Designing an antibody against an archaeal OB domain

A tyrosine in one of the target's loops sits at the heart of this site, where the heavy and light chains of an antibody Fv meet around it. The target is an OB domain-containing protein from a Theionarchaea archaeon. Every structure and binding effect described here comes from computation, not measurement.

Target: MRWEDNIPVINWRDAHKYYNQYVIVEGTIVDTFNSGNVCFLNFHTDYQYFTAVIFACDFPGFLMSPEVFYCGKKVYIIGIIKEYNGSPEIIVKTPQQIRVIRKGGWLYRLQ

Starting Fv: VH: QVQLQQPGAEVVKPGASVRLSCKASGYTFTDYTMNWVKQRPGQGLEWIGNINTEEGSTNHNEKFKSKATLTADTSSSTAYMQLSSLTSDDSAVYYCARIRGNPRYFLYWGQGTTLTVSS VL: DVQMTQSPASLSVSVGETVTITCRASENIDYFLAWYQQKQGKSPQLLVYAVDNLAAGVPSRFSGSGSGTQYSLKINSLQSEDFGSYYCQHMKGHIATFGSGTKLEIK

Structure prediction before any mutation:
């Protein structure tokens, strides 16, 4: 999946300003939770801020448990920001919507 | 080691106001929304409202909008609830409770303050 | 606004029995349902979260279930320490709602 160069890149703290918009959200996943039915990849400890949500029907598309793999990672997440239960979120259906930013990985993006 | 410390009891006269406190320790106070819950003797739990401790925004159960004012003091890591125009119906135990985060269930509870409104 | 109707309001049972407590929501509440246990004179404690996930240290004799508008807490082989009150809870947006409660008493 290729990401178009004209898609806005926003910080996770600003996600509430972009409801119903297709964006790339940047941040560090600081907390994760998987109930077996839903997985949260949280960018803040509190619930009122941006989160990425993976539903159980999409878990098989991930090679590892997403709550284990993505915890602590700095990422870009692409998708439409929706308001769900009072908080901004992106529903992630495939791992291609998440790009992990590695130390030194910025070179590939800038090119 | 998360602790929410509340005074055990408060006694006040009808018509007065009281400010109940909830002092947080063992975590970063501004990282989690704080909730308040009322329980009258022999009765169930009623959610009063919450406060985003970082931004100061509040949400209330409609029943308590005019009764309860929620504030937070980040320098002392303390959440406050002021109850106004007290009546005997306000005699209850009041709990503060911190969310887990997301998902937003109440993981940590204070021991509660027993408020007695008595002439 | 979500209404949470809990039944029964009270129940008198013996140690060793199996108990089921139900909670009915006025609308679909998805995975945002928790159960709390409150022993007399104590603060409530989280028992079950996200419908069917046990909180840390909760014995396996407790189980949660349900979907849509109907949810249940089951206690198999009741122990003396299980007597107290039980509350379901949902949070829609920023607004929390507790069920009416179930008092579980020794027979």
């Amino acid at each position: 999946m290729r990401w178009e160069d004209n898609i806005p890149v926003i910080n996770w703290r600003d996600a509430h300003k972009y409801y119903n918009q297709y964006v790339i959200v940047e941040g560090t996943i600081v907390d994760t939770f998987n109930s077996g039915n839903v997985c949260f990849l949280n960018f803040h400890t509190d619930y009122q801020y941006f989160t990425a949500v993976i539903f159980a029907c999409d878990f098989p598309g991930f090679l590892m448990s997403p709550e284990v793999f993505y915890c602590g990672k700095k990422v870009y997440i692409i998708g439409i920001i929706k308001e769900y239960n009072g908080s901004p979120e992106i529903i992630v259906k495939t791992p291609q919507q998440i790009r992990v930013i590695r130390k030194g990985g910025w070179l590939y993006r800038l090119q | 080691q998360v602790q929410l410390q509340q005074p055990g009891a408060e006694v006040v006269k009808p018509g007065a106001s009281v400010r109940l406190s909830c002092k947080a320790s063992g975590y970063t106070f501004t990282d989690y929304t704080m909730n308040w819950v009322k329980q009258r003797p022999g009765q169930g739990l009623e959610w009063i409202g919450n406060i985003n401790t970082e931004e100061g925004s509040t949400n209330h159960n409609e029943k308590f909008k005019s009764k309860a004012t929620l504030t937070a003091d980040t320098s002392s890591s303390t959440a406050y609830m002021q109850l106004s125009s007290l009546t005997s119906d306000d005699s209850a135990v009041y709990y503060c409770a911190r969310i887990r985060g997301n998902p937003r269930y109440f993981l940590y509870w204070g021991q509660g303050t027993t408020l007695t409104v008595s002439s | 606004d979500v209404q949470m109707t809990q039944s029964p309001a009270s129940l008198s049972v013996s140690v060793g029995e199996t108990v089921t407590i139900t909670c009915r929501a006025s609308e679909n509440i998805d995975y945002f349902l928790a159960w709390y246990q409150q022993k007399q004179g104590k603060s409530p404690q989280l028992l079950v979260y996200a419908v069917d996930n046990l909180a840390a240290g909760v014995p396996s004799r407790f189980s949660g279930s349900g979907s849509g508008t109907q949810y249940s807490l089951k206690i198999n082989s009741l122990q003396s320490e299980d007597f107290g009150s039980y509350y379901c809870q949902h949070m829609k947006g920023h607004i929390a709602t507790f069920g009416s409660g179930t008092k579980l008493e020794i027979k």

Antibody residues carry H: for the heavy chain or L: for the light chain, and are numbered sequentially along each. Target residues, such as that tyrosine, Tyr47, have no prefix. Each design is built on and compared with the working design, the best so far, which at first is the starting Fv.

Problem. What happens if we change H:asparagine 102 to proline in CDR-H3 and L:glycine 93 to aspartate in CDR-L3?

Solution. The pair is predicted to weaken binding greatly, and we discard it. H:Asn102 lies against Phe40, Asn42 and Tyr47, hydrogen bonding to Asn42 through side chain and backbone, while the L:Gly93 backbone bonds to Asn85. The variant has no reliable modelled pose. Proline lacks both the side-chain amide and the backbone NH, a plausible cause, but aspartate may contribute.

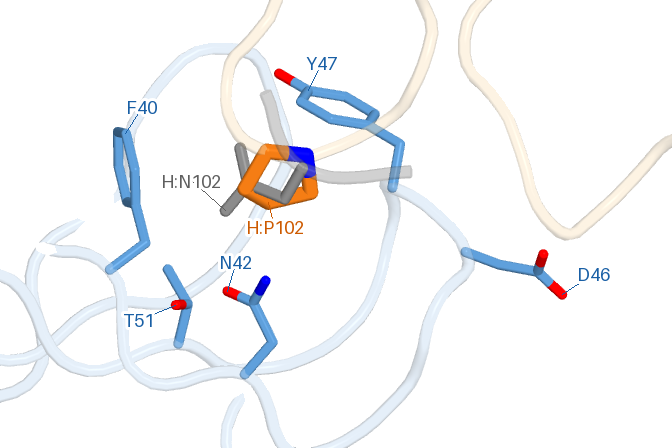
H:asparagine 102 to proline near Phe40, Asn42 and Tyr47, with the old side chain gray, the new one orange and target residues blue. Dashes in these pictures mark polar contacts in a single prediction; the text follows the consensus of the predictions, so the two can differ.

Problem. How does H:arginine 104 to leucine, in CDR-H3, fare?

Solution. This change alone is predicted to weaken binding sharply, so arginine stays. It rests on Tyr47 and Asn85 and hydrogen bonds to the Asn85 backbone. With leucine, the complex cannot be modelled confidently. The position probably needs reach and a polar tip, and leucine offers neither.

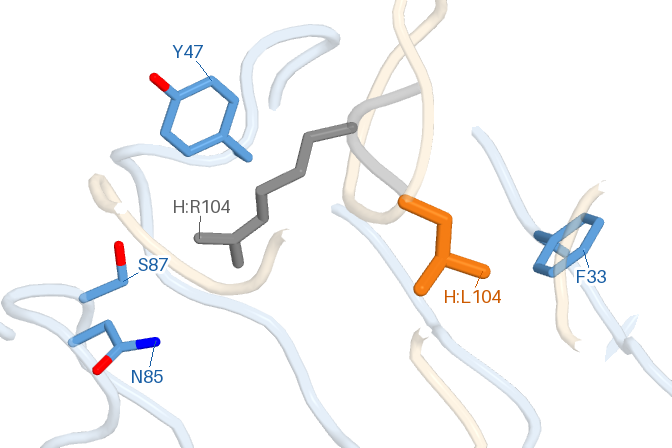
H:arginine 104 to leucine, with Tyr47, Asn85 and Ser87.

Problem. What about L:histidine 94 to valine, in CDR-L3?

Solution. Predicted binding weakens greatly, and we keep histidine. Its ring hydrogen bonds to Tyr47 and touches Tyr47, Gln48 and Gly86. Valine retains contact with the first two but cannot make the bond. Other contacts rearrange, and H:Asn102 loses a bond to Asn42. Nonpolar contact alone seems insufficient here.

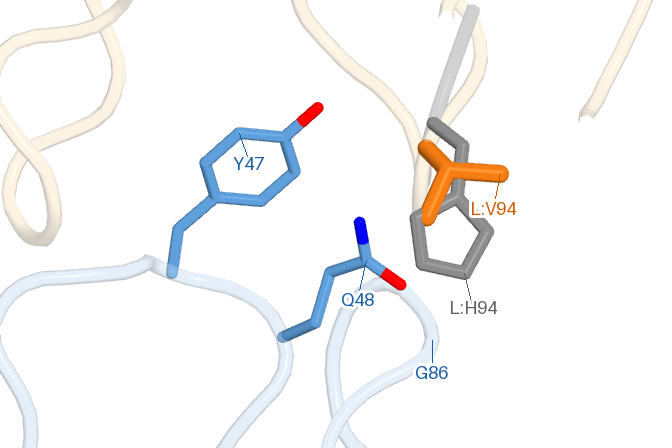
L:histidine 94 to valine beside Tyr47, Gln48 and Gly86.

Problem. What follows from H:glycine 56 to aspartate, in CDR-H2?

Solution. Predicted binding is essentially unchanged, and the working design stands. Neither residue makes lasting contact with the target, which may be why the added charge matters so little.

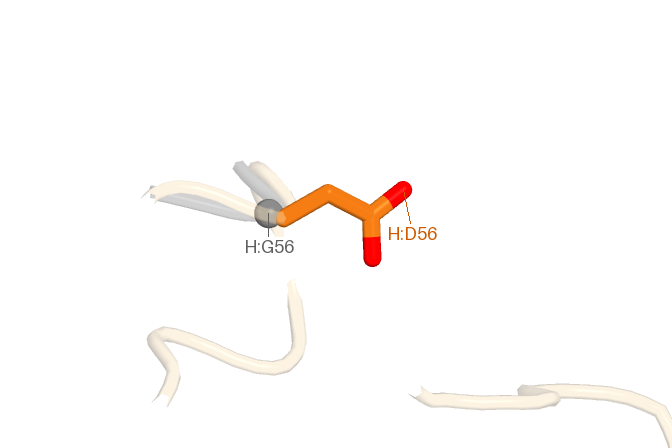
H:glycine 56 to aspartate, with no target residue near enough to draw.

Problem. Suppose we pair H:asparagine 102 to proline with L:methionine 91 to aspartate, in CDR-L3?

Solution. We reject this design, which is predicted to weaken binding severely. L:Met91 normally leans on Tyr47 and bonds to Asn85 through its backbone, but no trustworthy pose emerges for the variant. Both proline designs suffer, casting suspicion on the lost Asn42 bonds, though neither tests proline alone.

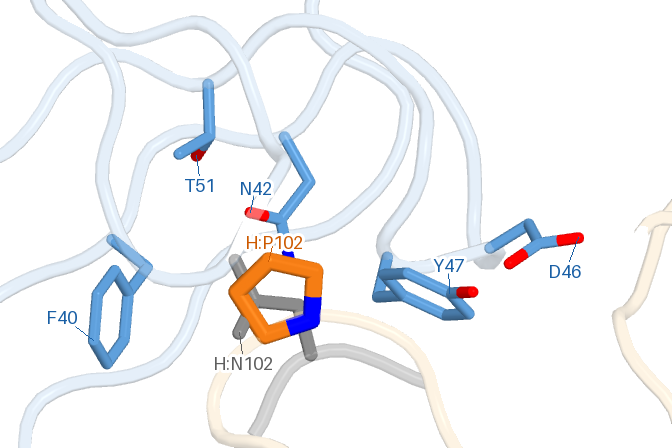
H:asparagine 102 to proline amid Phe40, Asn42, Tyr47 and Thr51.

Problem. What does L:tyrosine 49 to leucine do, in the framework just before CDR-L2?

Solution. It is predicted to strengthen binding, and L:Leu49 enters the working design. Both side chains pack against Phe33, so a compact hydrophobic group appears sufficient for that ring. Elsewhere, H:Ile99 gains contact with Asp46 while several other heavy-chain contacts lapse. These shifts do not clearly explain the gain.

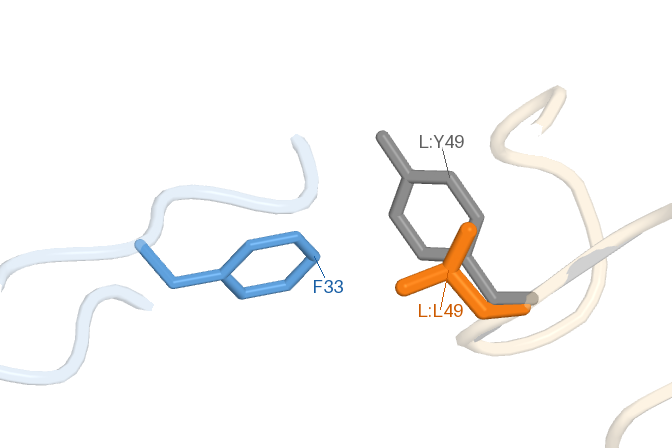
L:tyrosine 49 to leucine next to Phe33.

Problem. Now take L:glycine 93 to glutamine. What do we expect?

Solution. The prediction shows no real difference in binding, so glycine remains. Glutamine keeps the backbone bond to Asn85 and adds packing against Asn85 and Gly86. There is evidently room for a side chain, but filling it brings no clear benefit.

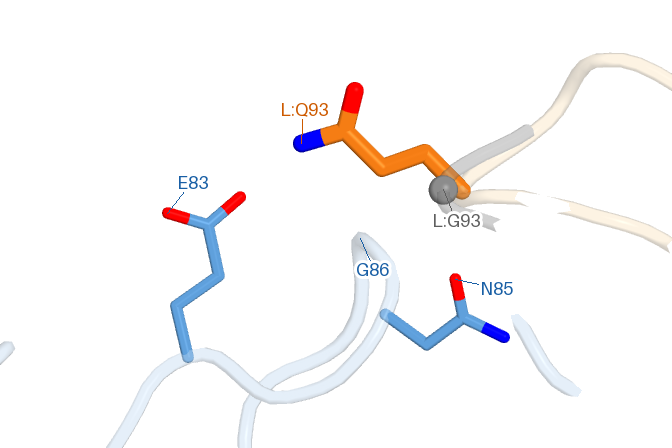
L:glycine 93 to glutamine, with Glu83, Asn85 and Gly86.

Problem. What comes of H:tyrosine 32 to asparagine in CDR-H1, together with H:proline 103 to isoleucine in CDR-H3?

Solution. Together they are predicted to weaken binding greatly, and both are dropped. H:Tyr32 covers Thr45, and H:Pro103 nestles against Phe33 and Phe40. The variant's pose is too uncertain to read. Losing the aromatic ring or proline's constraint on the loop could each be responsible.

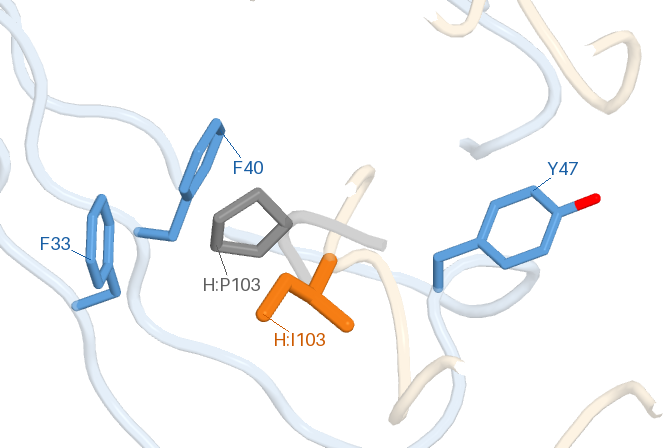
H:proline 103 to isoleucine near Phe33, Phe40 and Tyr47, with the variant laid onto the earlier design's pose.

Problem. In CDR-L1, how does L:tyrosine 31 to valine with L:phenylalanine 32 to proline fare?

Solution. Predicted binding stays about level, and neither change is adopted. L:Tyr31 lies on Val38, Phe40 and Tyr84, and L:Phe32 on Tyr84 and Asn85. Valine instead touches Asn85, while proline only grazes Tyr84. New contacts elsewhere, including a backbone bond between H:Gly101 and Tyr47, may offset the missing rings.

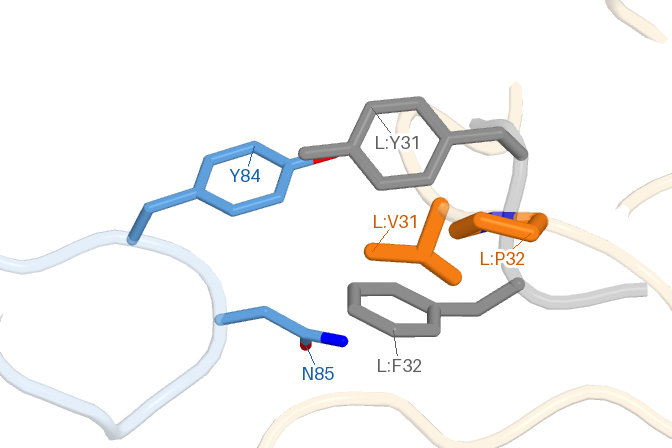
L:tyrosine 31 to valine and L:phenylalanine 32 to proline near Tyr84 and Asn85, with the old binder laid onto the new pose.

Problem. What if we change H:glutamate 55 to lysine in CDR-H2 and H:arginine 100 to threonine in CDR-H3?

Solution. The combination is predicted to weaken binding, so we set it aside. Lysine still touches the target's Tyr49 but lacks glutamate's hydrogen bond to it. Threonine gives up arginine's salt bridge with the target's Asp31 and its packing on Phe33, merely brushing Thr45. H:Asn102 also loosens from Asn42. Either change could account for the decline.

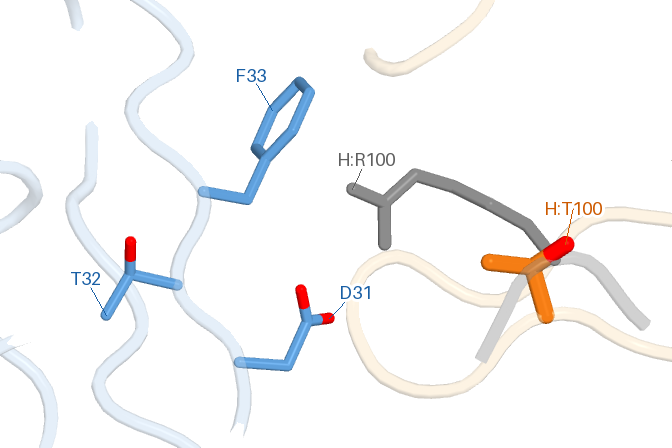
H:arginine 100 to threonine, with the target's Asp31, Thr32 and Phe33.

Problem. What is the effect of H:serine 57 to threonine in CDR-H2, plus L:tyrosine 31 to aspartate?

Solution. Binding is predicted to be much the same, and the working design is retained. Serine only skims Gln48, and threonine makes no persistent contact. Aspartate abandons tyrosine's packing on Val38, Phe40 and Tyr84. Once more, the ring at this position appears dispensable.

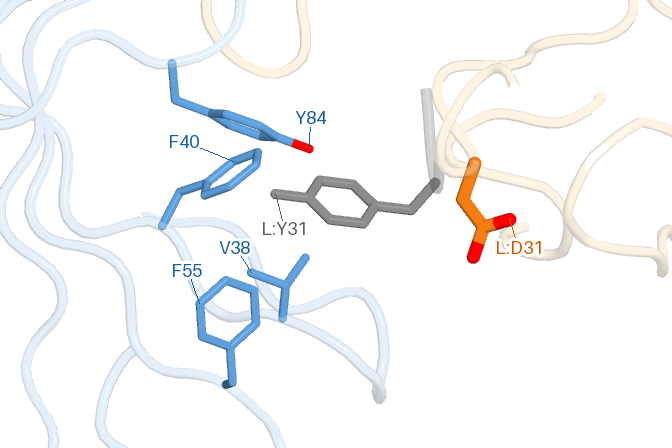
L:tyrosine 31 to aspartate near Val38, Phe40 and Tyr84.

Problem. And H:phenylalanine 29 to leucine in CDR-H1, with L:tyrosine 31 to tryptophan?

Solution. This pair is predicted to strengthen binding, and both changes join the working design. Neither residue at H:29 steadily touches the target. Tryptophan packs on Val38 and Phe40 but lets go of Tyr84. Its broad ring may suit that hydrophobic patch, or leucine may adjust CDR-H1, where H:Asp31 regains contact with Thr45. We cannot separate the two.

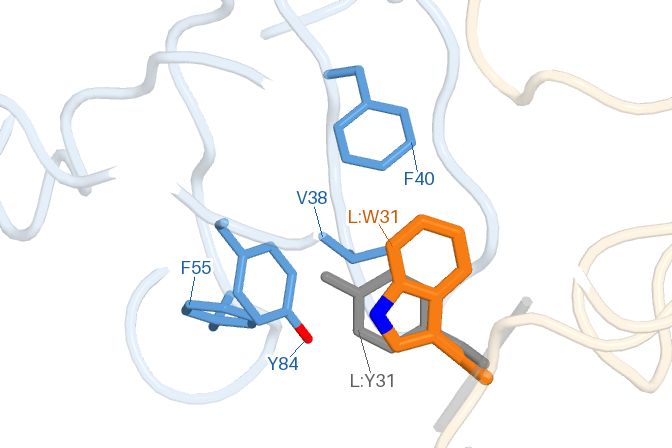
L:tyrosine 31 to tryptophan, with Val38, Phe40, Phe55 and Tyr84.

Problem. How does H:isoleucine 99 to alanine in CDR-H3 combine with L:methionine 91 to aspartate?

Solution. Predicted binding weakens steeply, and neither change is kept. Isoleucine touches Asp46 and Tyr47, whereas alanine reaches only Tyr47. Aspartate preserves methionine's backbone bond to Asn85. Reduced packing or a partly buried charge near Tyr47 could be the cost. Both designs with L:Asp91 do poorly, but each carries another change.

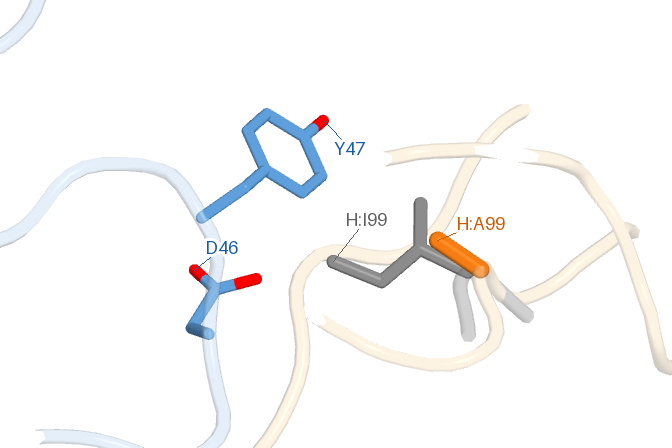
H:isoleucine 99 to alanine beside Asp46 and Tyr47.

Problem. What about H:proline 103 to phenylalanine, with L:aspartate 30 to leucine in CDR-L1?

Solution. These are predicted to weaken binding greatly, and we leave them behind. Phenylalanine adds Ser35 and Val38 to proline's partners, Phe33 and Phe40, and leucine packs on Tyr84, which aspartate hardly reaches in the working design. Yet the heavy chain loses packing on Thr45, Asp46 and Tyr49. Extra local contact may come at the expense of overall fit, though the blame cannot be assigned to either change.

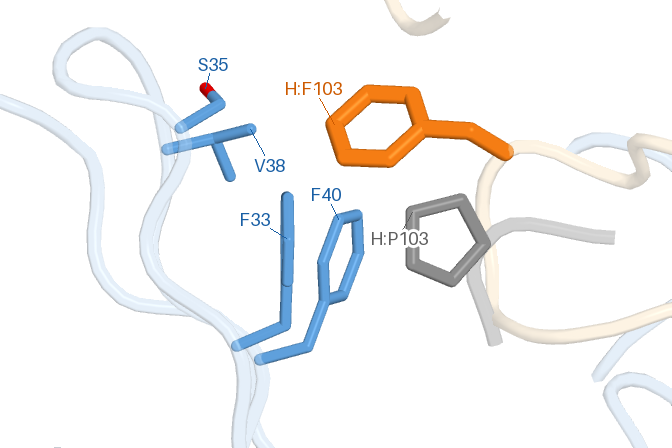
H:proline 103 to phenylalanine among Phe33, Ser35, Val38 and Phe40.

Problem. What happens with H:tyrosine 105 to histidine in CDR-H3 and L:glycine 93 to arginine?

Solution. The design is predicted to strengthen binding, and we carry both changes forward. Position H:105 has no stable target contact either way. Arginine keeps the backbone bond to Asn85, packs on Asn85 and Gly86, and forms a salt bridge with Glu83. Glutamine makes the same packing without benefit, so the charge pair is the likeliest explanation, although histidine may help indirectly.

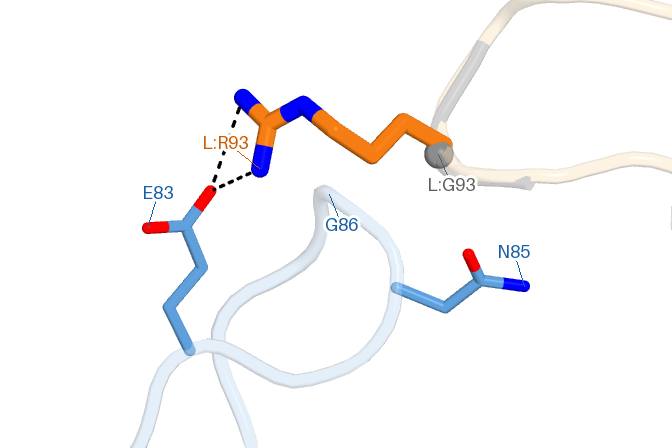
L:glycine 93 to arginine, with Glu83, Asn85 and Gly86.

This design is the best overall. It carries H:Leu29, H:His105, L:Trp31, L:Leu49 and L:Arg93, has a confidently modelled interface, and is predicted to bind far more strongly than the starting Fv.

Final Fv: VH: QVQLQQPGAEVVKPGASVRLSCKASGYTLTDYTMNWVKQRPGQGLEWIGNINTEEGSTNHNEKFKSKATLTADTSSSTAYMQLSSLTSDDSAVYYCARIRGNPRHFLYWGQGTTLTVSS VL: DVQMTQSPASLSVSVGETVTITCRASENIDWFLAWYQQKQGKSPQLLVLAVDNLAAGVPSRFSGSGSGTQYSLKINSLQSEDFGSYYCQHMKRHIATFGSGTKLEIK

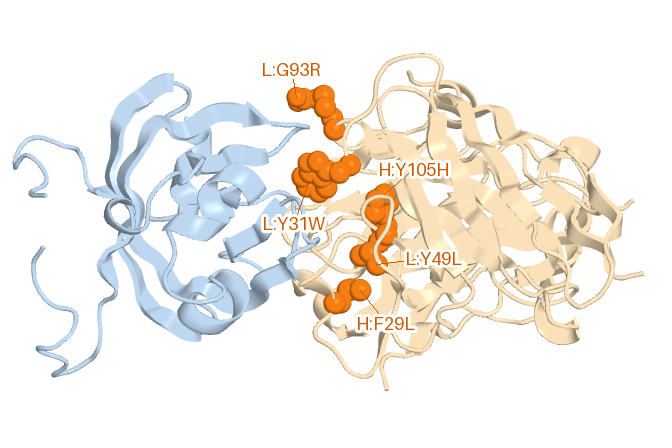
The whole final complex, with the target pale blue, the binder pale orange and side chains that differ from the start as orange spheres.

What, then, does this target want? The predictions favor surrounding Tyr47 with side chains that both pack and hydrogen bond. The clearest cases are H:Arg104, reaching the Asn85 backbone, and L:His94, bonding to Tyr47 itself. Designs with paired changes also support keeping H:Asn102 against Asn42, H:Ile99 beside Tyr47 and H:Pro103 against Phe33 and Phe40.

Around that center, they favor leucine at L:49 on Phe33 and possibly tryptophan at L:31 near Val38. Complementary charges line the rim: H:Arg100 meets the target's Asp31, L:Arg93 meets Glu83, and H:Glu54 meets Arg13.

They argue against purely aliphatic replacements at H:104 and L:94 and, less certainly, against proline at H:102, aspartate at L:91 and bulkier residues at H:103. Added contact alone is no guarantee of stronger predicted binding.